Student: The target is a DUF7673 domain-containing protein from Hyphomicrobiales: MDETTRAAFERLLTIARSDTGQSRRVADFILAWWNAMDLGGFDIADLFAVDEAIARDMATVFAYVASRPVAEYPEAYRTEIEDVIQQWRPDVWAKATEAV

The starting nanobody, numbered sequentially along its chain: QVQLQESGGGLVQAGGSLRLSCAASGHTVSELDVGWFRQAPGKEREFVGAIRSEDGSTSYADSVKDRFTISRDNAKNTVYLEMNNLKPEDTAVYYCAAARDPLEKVHITFLYLYWGQGTQVTVSS

Structure prediction before any mutation:
Amino acid sequence: MDETTRAAFERLLTIARSDTGQSRRVADFILAWWNAMDLGGFDIADLFAVDEAIARDMATVFAYVASRPVAEYPEAYRTEIEDVIQQWRPDVWAKATEAV
Amino acid sequence: QVQLQESGGGLVQAGGSLRLSCAASGHTVSELDVGWFRQAPGKEREFVGAIRSEDGSTSYADSVKDRFTISRDNAKNTVYLEMNNLKPEDTAVYYCAAARDPLEKVHITFLYLYWGQGTQVTVSS
Repeated sequence: MDETTRAAFERLLTIARSDTGQSRRVADFILAWWNAMDLGGFDIADLFAVDEAIARDMATVFAYVASRPVAEYPEAYRTEIEDVIQQWRPDVWAKATEAV
Repeated sequence: QVQLQESGGGLVQAGGSLRLSCAASGHTVSELDVGWFRQAPGKEREFVGAIRSEDGSTSYADSVKDRFTISRDNAKNTVYLEMNNLKPEDTAVYYCAAARDPLEKVHITFLYLYWGQGTQVTVSS
């Protein structure tokens, strides 16, 4: 991941880990990359519901993902992304941590 | 960068046996936590078992314990799921999944990032 994409992603991750009016939409974007099947997709119309700077960072990250020749994920941020899952998908997290 | 391909599915009679393969490419399989999951029609994907990269230890869901065995062949870069004494309730699409980082909880689907396409297992009565 190049420095420009990394910086954009880290700004988005910081926003997703906060509790502002836009934080849920940014979390939806990050989690859609991580595992949309279990955590939900990202509604493209939410680009109209975030600040322009946030939408530009999303576009930067999306362009990076689109250019990958094979599947790639933000694995270096696993700890932070698991916190985002607990914050914005608490029912999914609770169900998944039940005894097997 | 990690790619997984399942194979070995098919139709088998109840009480029979079947071995599934999960061939990994793009990464050394001994460095992956590998989990097996299955999904029957209209049901959520459920944990079957896993093998850990750290020590090669295995764990299994209670419903398959003592009937299913996970093993790893590093020379073939492949993980196997041996299924014995199969029951109609084992009918599902079986998926292998991998994580490059050791997982604290190997039974949780959304912690695995790399998934195979699945292979159908059908157990007739």

Tutor: Every structure and outcome here is computed, with nothing measured in an experiment.

Student: What does D101T do in the binder's CDR3?

Tutor: It is predicted to weaken binding. Asp101 forms a salt bridge with the target's Arg78, despite lying near the like-charged Glu75. Threonine only grazes both, so the lost charge pair probably matters in this setting.

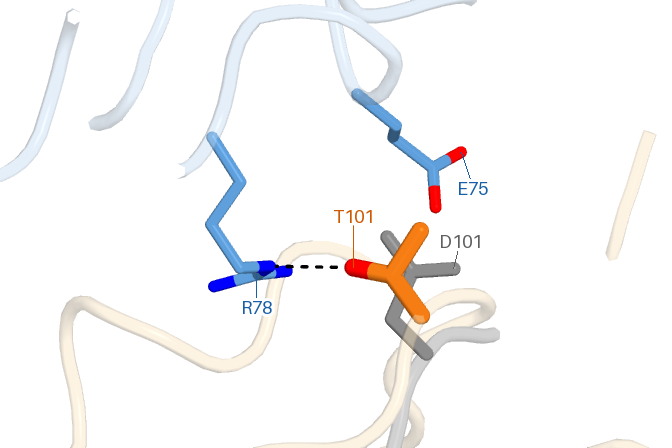
D101T beside target Glu75 and Arg78, with the old side chain gray, the new one orange and target residues blue. Here and below, any dashes link polar atoms that lie close in one sampled model; the text follows the consensus of the predictions, so the two can differ.

Student: What about R100H, L103D, F110K and Y114V together, all in CDR3?

Tutor: The modelled interface deteriorates sharply, leaving no reliable placement for the binder. In the baseline, Arg100 and Tyr114 bond to the target's Glu75, Leu103 skims Arg78, and Phe110 nestles against Leu39, Ile85, Val92 and Trp93. Putting a charge in that greasy pocket looks costly, but the four swaps can't be separated.

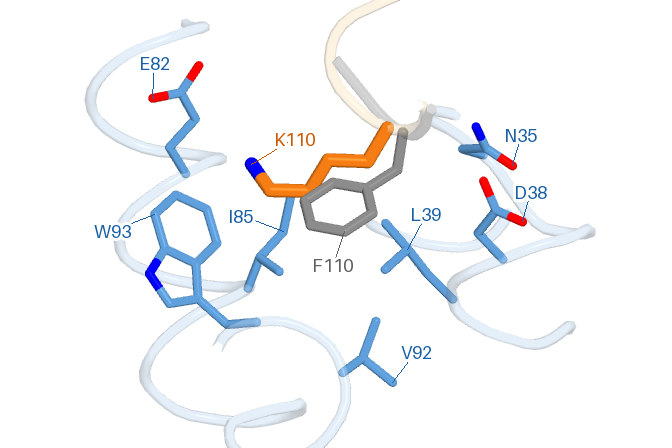
F110K, laid onto the baseline pose, among target residues including Leu39, Ile85 and Trp93.

Student: And T109I, also in CDR3?

Tutor: Predicted binding is weaker. Thr109 hydrogen-bonds to the target's Asp38, which isoleucine can only lean against. The binder's Phe110 also loses contact with Asp38, and its Leu111 loses a backbone hydrogen bond to Arg78. The acid seems to prefer a polar partner.

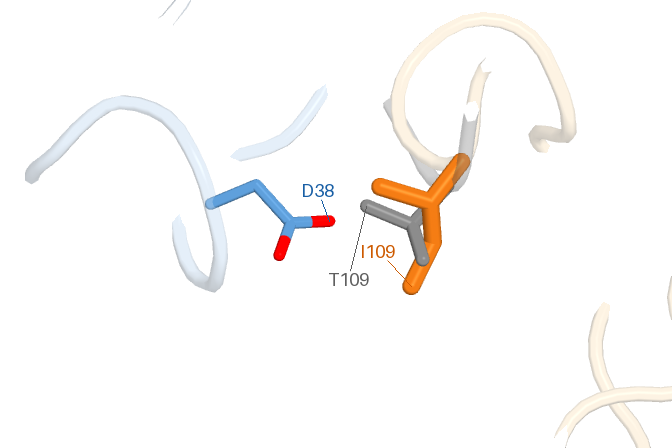
T109I next to target Asp38.

Student: How does K105Y fare in the same loop?

Tutor: The modelled interface improves, making this mutant the baseline. Lys105 hardly reaches the target's Thr97, whereas tyrosine rests against both Thr97 and Trp93. Covering that helical surface with a ring apparently outweighs two losses: the salt bridge from framework Glu44 to target Lys95, and Phe110's backbone bond to Asp38.

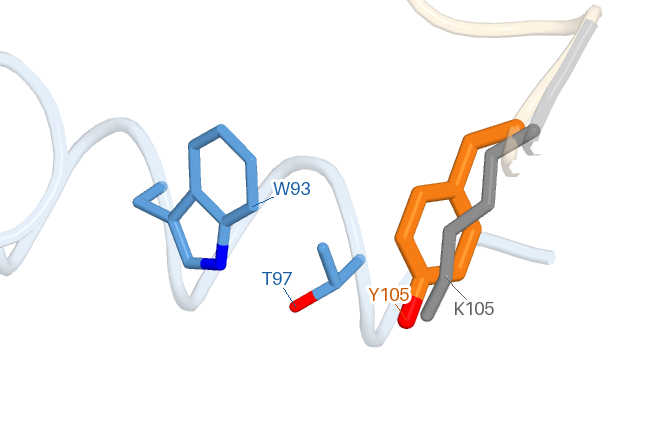
K105Y with target Trp93 and Thr97.

Student: What happens with L113N, further along CDR3?

Tutor: It is predicted to be severely damaging, and no dependable complex emerges. Leu113 lies against the target's Trp34, Tyr73 and Glu75. With these binder neighbours, a polar side chain may be a poor substitute for that nonpolar contact.

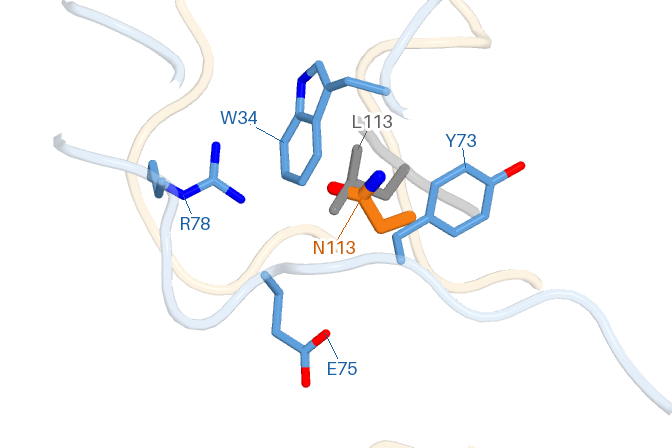
L113N near target Trp34, Tyr73, Glu75 and Arg78.

Student: What does T109R give?

Tutor: This mutant is predicted to bind better and becomes the baseline. Arginine replaces threonine's hydrogen bond to the target's Asp38 with a salt bridge and close contact, so complementary charge is the likely benefit. The binder's His107 also gains a hydrogen bond to the backbone of Glu98.

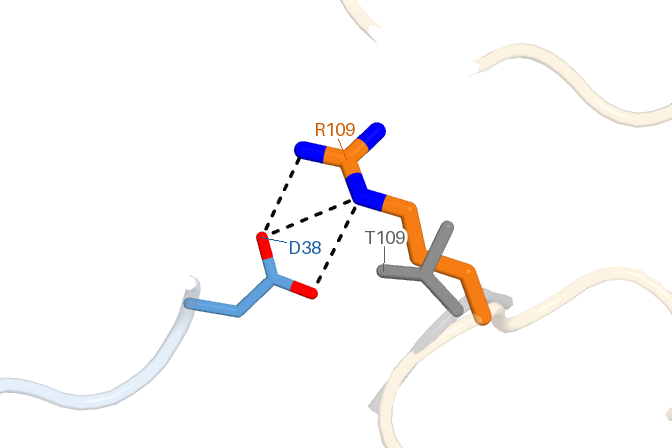
T109R next to target Asp38.

Student: Suppose D101N, Y105N, R109K and F110Y are combined.

Tutor: Predicted binding is far weaker, with no trustworthy pose. The swaps remove the charge facing the target's Arg78 and the ring on Trp93, shorten Asp38's partner, and add a hydroxyl in the hydrophobic pocket. Any could contribute.

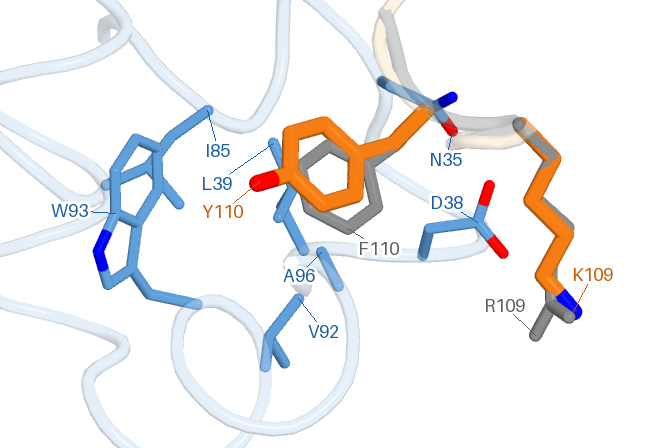
F110Y and R109K with target residues including Asp38, Leu39 and Trp93.

Student: And R100Q, D101E, L113T and Y114F?

Tutor: The modelled interface deteriorates. The salt bridges to the target's Glu75 and Arg78 disappear, and Glu101 scarcely meets either residue. Phe114 still touches Tyr73 but lacks the hydroxyl that bonded to Glu75, and His107 lets go of Glu98. New hydrogen bonds to Glu75, from Thr113 and the Gln100 backbone, apparently don't compensate.

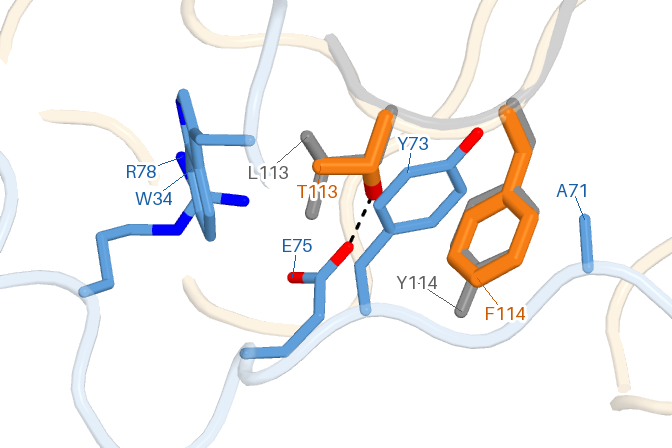
L113T and Y114F with target residues including Trp34, Tyr73 and Glu75.

Student: How about D101T, Y105N, H107W and L113M?

Tutor: The set is predicted to weaken binding greatly. Asn105 only brushes the target's Trp93, and Trp107 keeps histidine's bond to the Ala96 backbone but not to Glu98. Thr101 offers Arg78 a hydrogen bond instead of a salt bridge, and the backbone bond to Arg78 shifts from Leu111 to Pro102. Met113 keeps leucine's contacts. Losing the ring at 105 is one plausible cause among several.

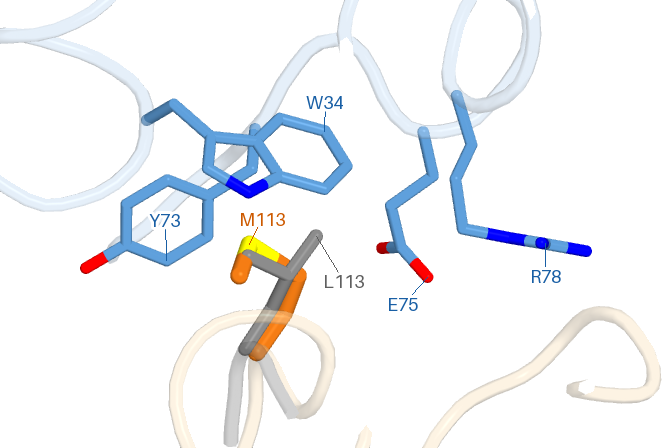
L113M near target Trp34, Tyr73, Glu75 and Arg78.

Student: What do D33E, R100L, D101T and L113N do together?

Tutor: They are predicted to be advantageous, and all four enter the baseline. Leu100 and Thr101 give up salt bridges, but both backbones hydrogen-bond to the target's Glu75, and threonine also bonds to Arg78. Asn113 keeps leucine's contacts and adds a hydrogen bond to the Trp34 backbone. Framework Gln1 trades contact with Val70 for a backbone bond to Ala71, while His107 and Tyr114 lose their bonds to Glu98 and Glu75. Position 33, in CDR1, has no lasting target contact before or after.

D101T and L113N each hurt alone in earlier baselines, so their effects seem to depend on the surrounding residues. No single swap can take the credit.

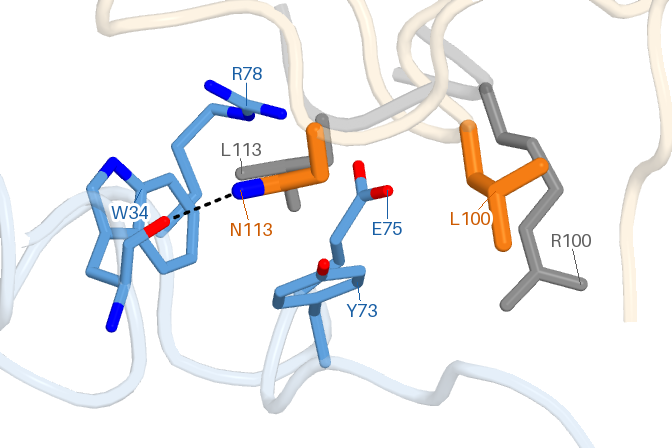
L113N and R100L with target Trp34, Tyr73, Glu75 and Arg78.

Student: What about F110H by itself?

Tutor: The mutant is predicted to bind far worse and has no convincing pose. Phe110 touches the target's Asn35, Asp38, Leu39, Ile85, Val92, Trp93 and Ala96. Histidine's smaller, more polar ring probably suits this largely hydrophobic pocket badly.

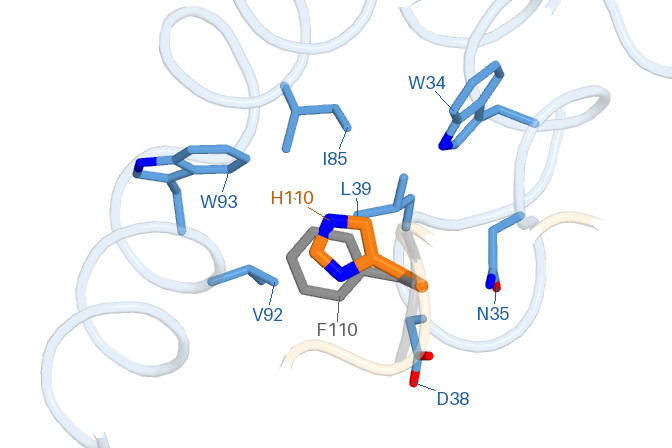
F110H, laid onto the baseline pose, among target residues including Leu39, Ile85 and Trp93.

Student: And L100I?

Tutor: It is predicted to be tolerated, with essentially no change, so Leu100 stays. Both residues touch the target's Glu75 and bond to it through the backbone, which presumably makes their branching unimportant.

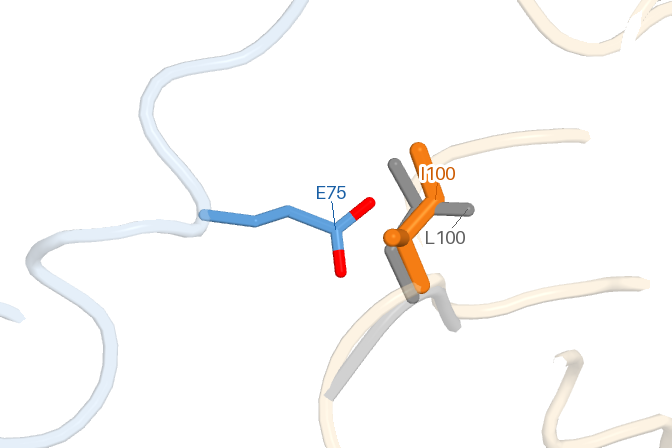
L100I beside target Glu75.

Student: What does Y105F do?

Tutor: Predicted binding is about level, and the baseline keeps tyrosine. Phenylalanine covers the same target residues, Trp93 and Thr97, while the binder's Gln1 regains contact with Val70. The ring seems to matter more than the hydroxyl.

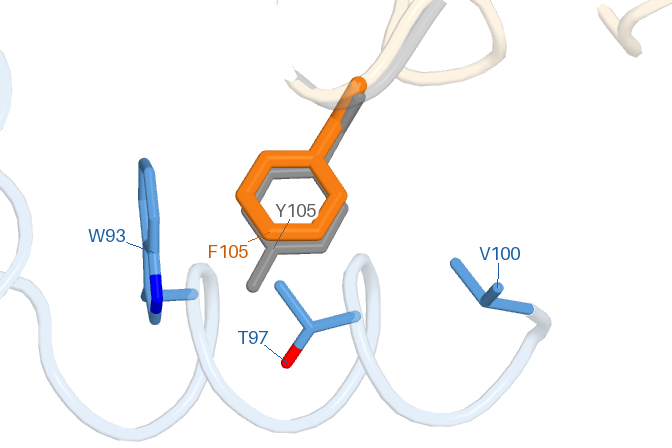
Y105F with target Trp93, Thr97 and Val100.

Student: How do P102S, F110R, N113D and Y114N fare?

Tutor: They are predicted to be very damaging, and the binder finds no reliable position. Pro102 only skims the target's Arg78, but the other swaps put a charge in the pocket, an acid near Glu75, and a small amide where tyrosine met Ala71 and Tyr73. Their shares of the damage are unknown.

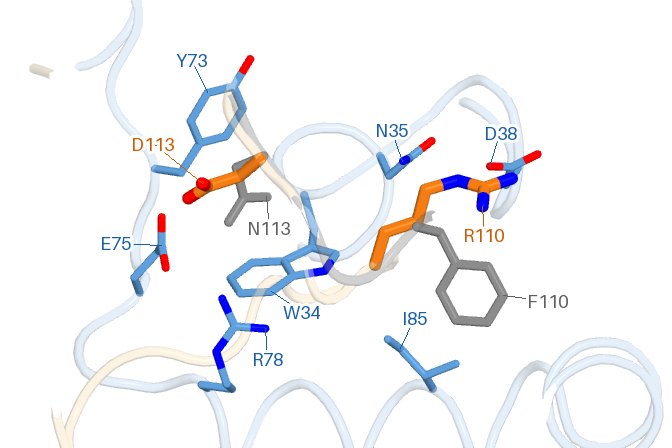
F110R and N113D, laid onto the baseline pose, with target residues including Trp34, Glu75 and Ile85.

Student: What about Y112F in CDR3?

Tutor: The modelled interface is about as good, so the baseline stands. Tyr112 just grazes the target's Asn35 and phenylalanine makes no persistent contact, suggesting there is little to lose here.

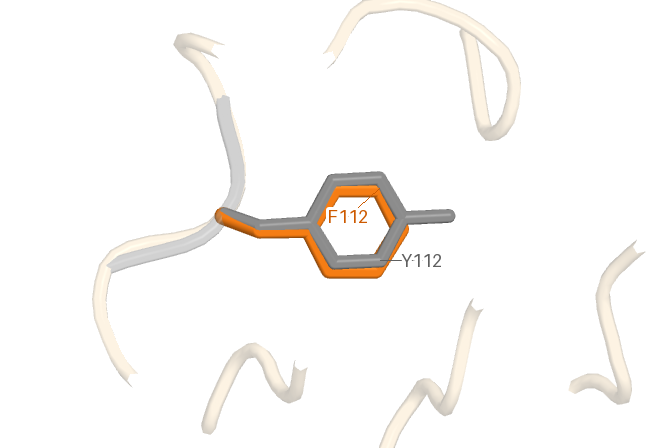
Y112F, with no target residue close enough to be drawn.

Student: And N113W?

Tutor: Predicted binding is much weaker. Tryptophan keeps asparagine's contacts, including the bond to the target's Trp34 backbone, and also reaches Arg78. However, the binder's Gln1 and Thr101 lose their backbone bonds to Ala71 and Glu75. The bulky ring may displace its neighbours, though the contacts don't fully explain so large a drop.

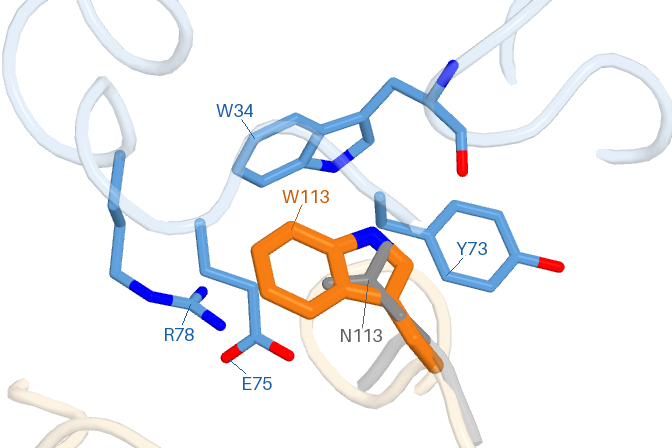
N113W near target Trp34, Tyr73, Glu75 and Arg78.

Student: Which design comes out best overall?

Tutor: The one carrying D33E, R100L, D101T, K105Y, T109R and L113N. It is predicted to bind far better than the start, with a confidently modelled interface: QVQLQESGGGLVQAGGSLRLSCAASGHTVSELEVGWFRQAPGKEREFVGAIRSEDGSTSYADSVKDRFTISRDNAKNTVYLEMNNLKPEDTAVYYCAAALTPLEYVHIRFLYNYWGQGTQVTVSS

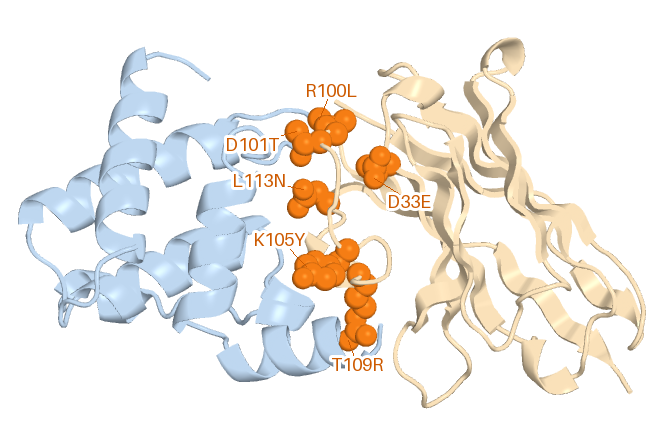
The final complex, with the target pale blue, the binder pale orange and side chains that differ from the start as orange spheres.

Student: So what does this target want from a binder?

Tutor: The predictions favor an interface carried by CDR3, with Phe110 in the pocket lined by the target's Leu39, Ile85, Val92 and Trp93. They favor tyrosine or phenylalanine at binder position 105 against Trp93 and Thr97, and arginine at 109 opposite Asp38.

Around the target's Trp34, Tyr73, Glu75 and Arg78, they favor a combination: leucine or isoleucine at 100, Thr101 and Asn113, with Tyr114 resting on Tyr73. They argue against polar or charged replacements at 110, isoleucine at 109, tryptophan at 113, and assuming that Thr101 or Asn113 helps on its own.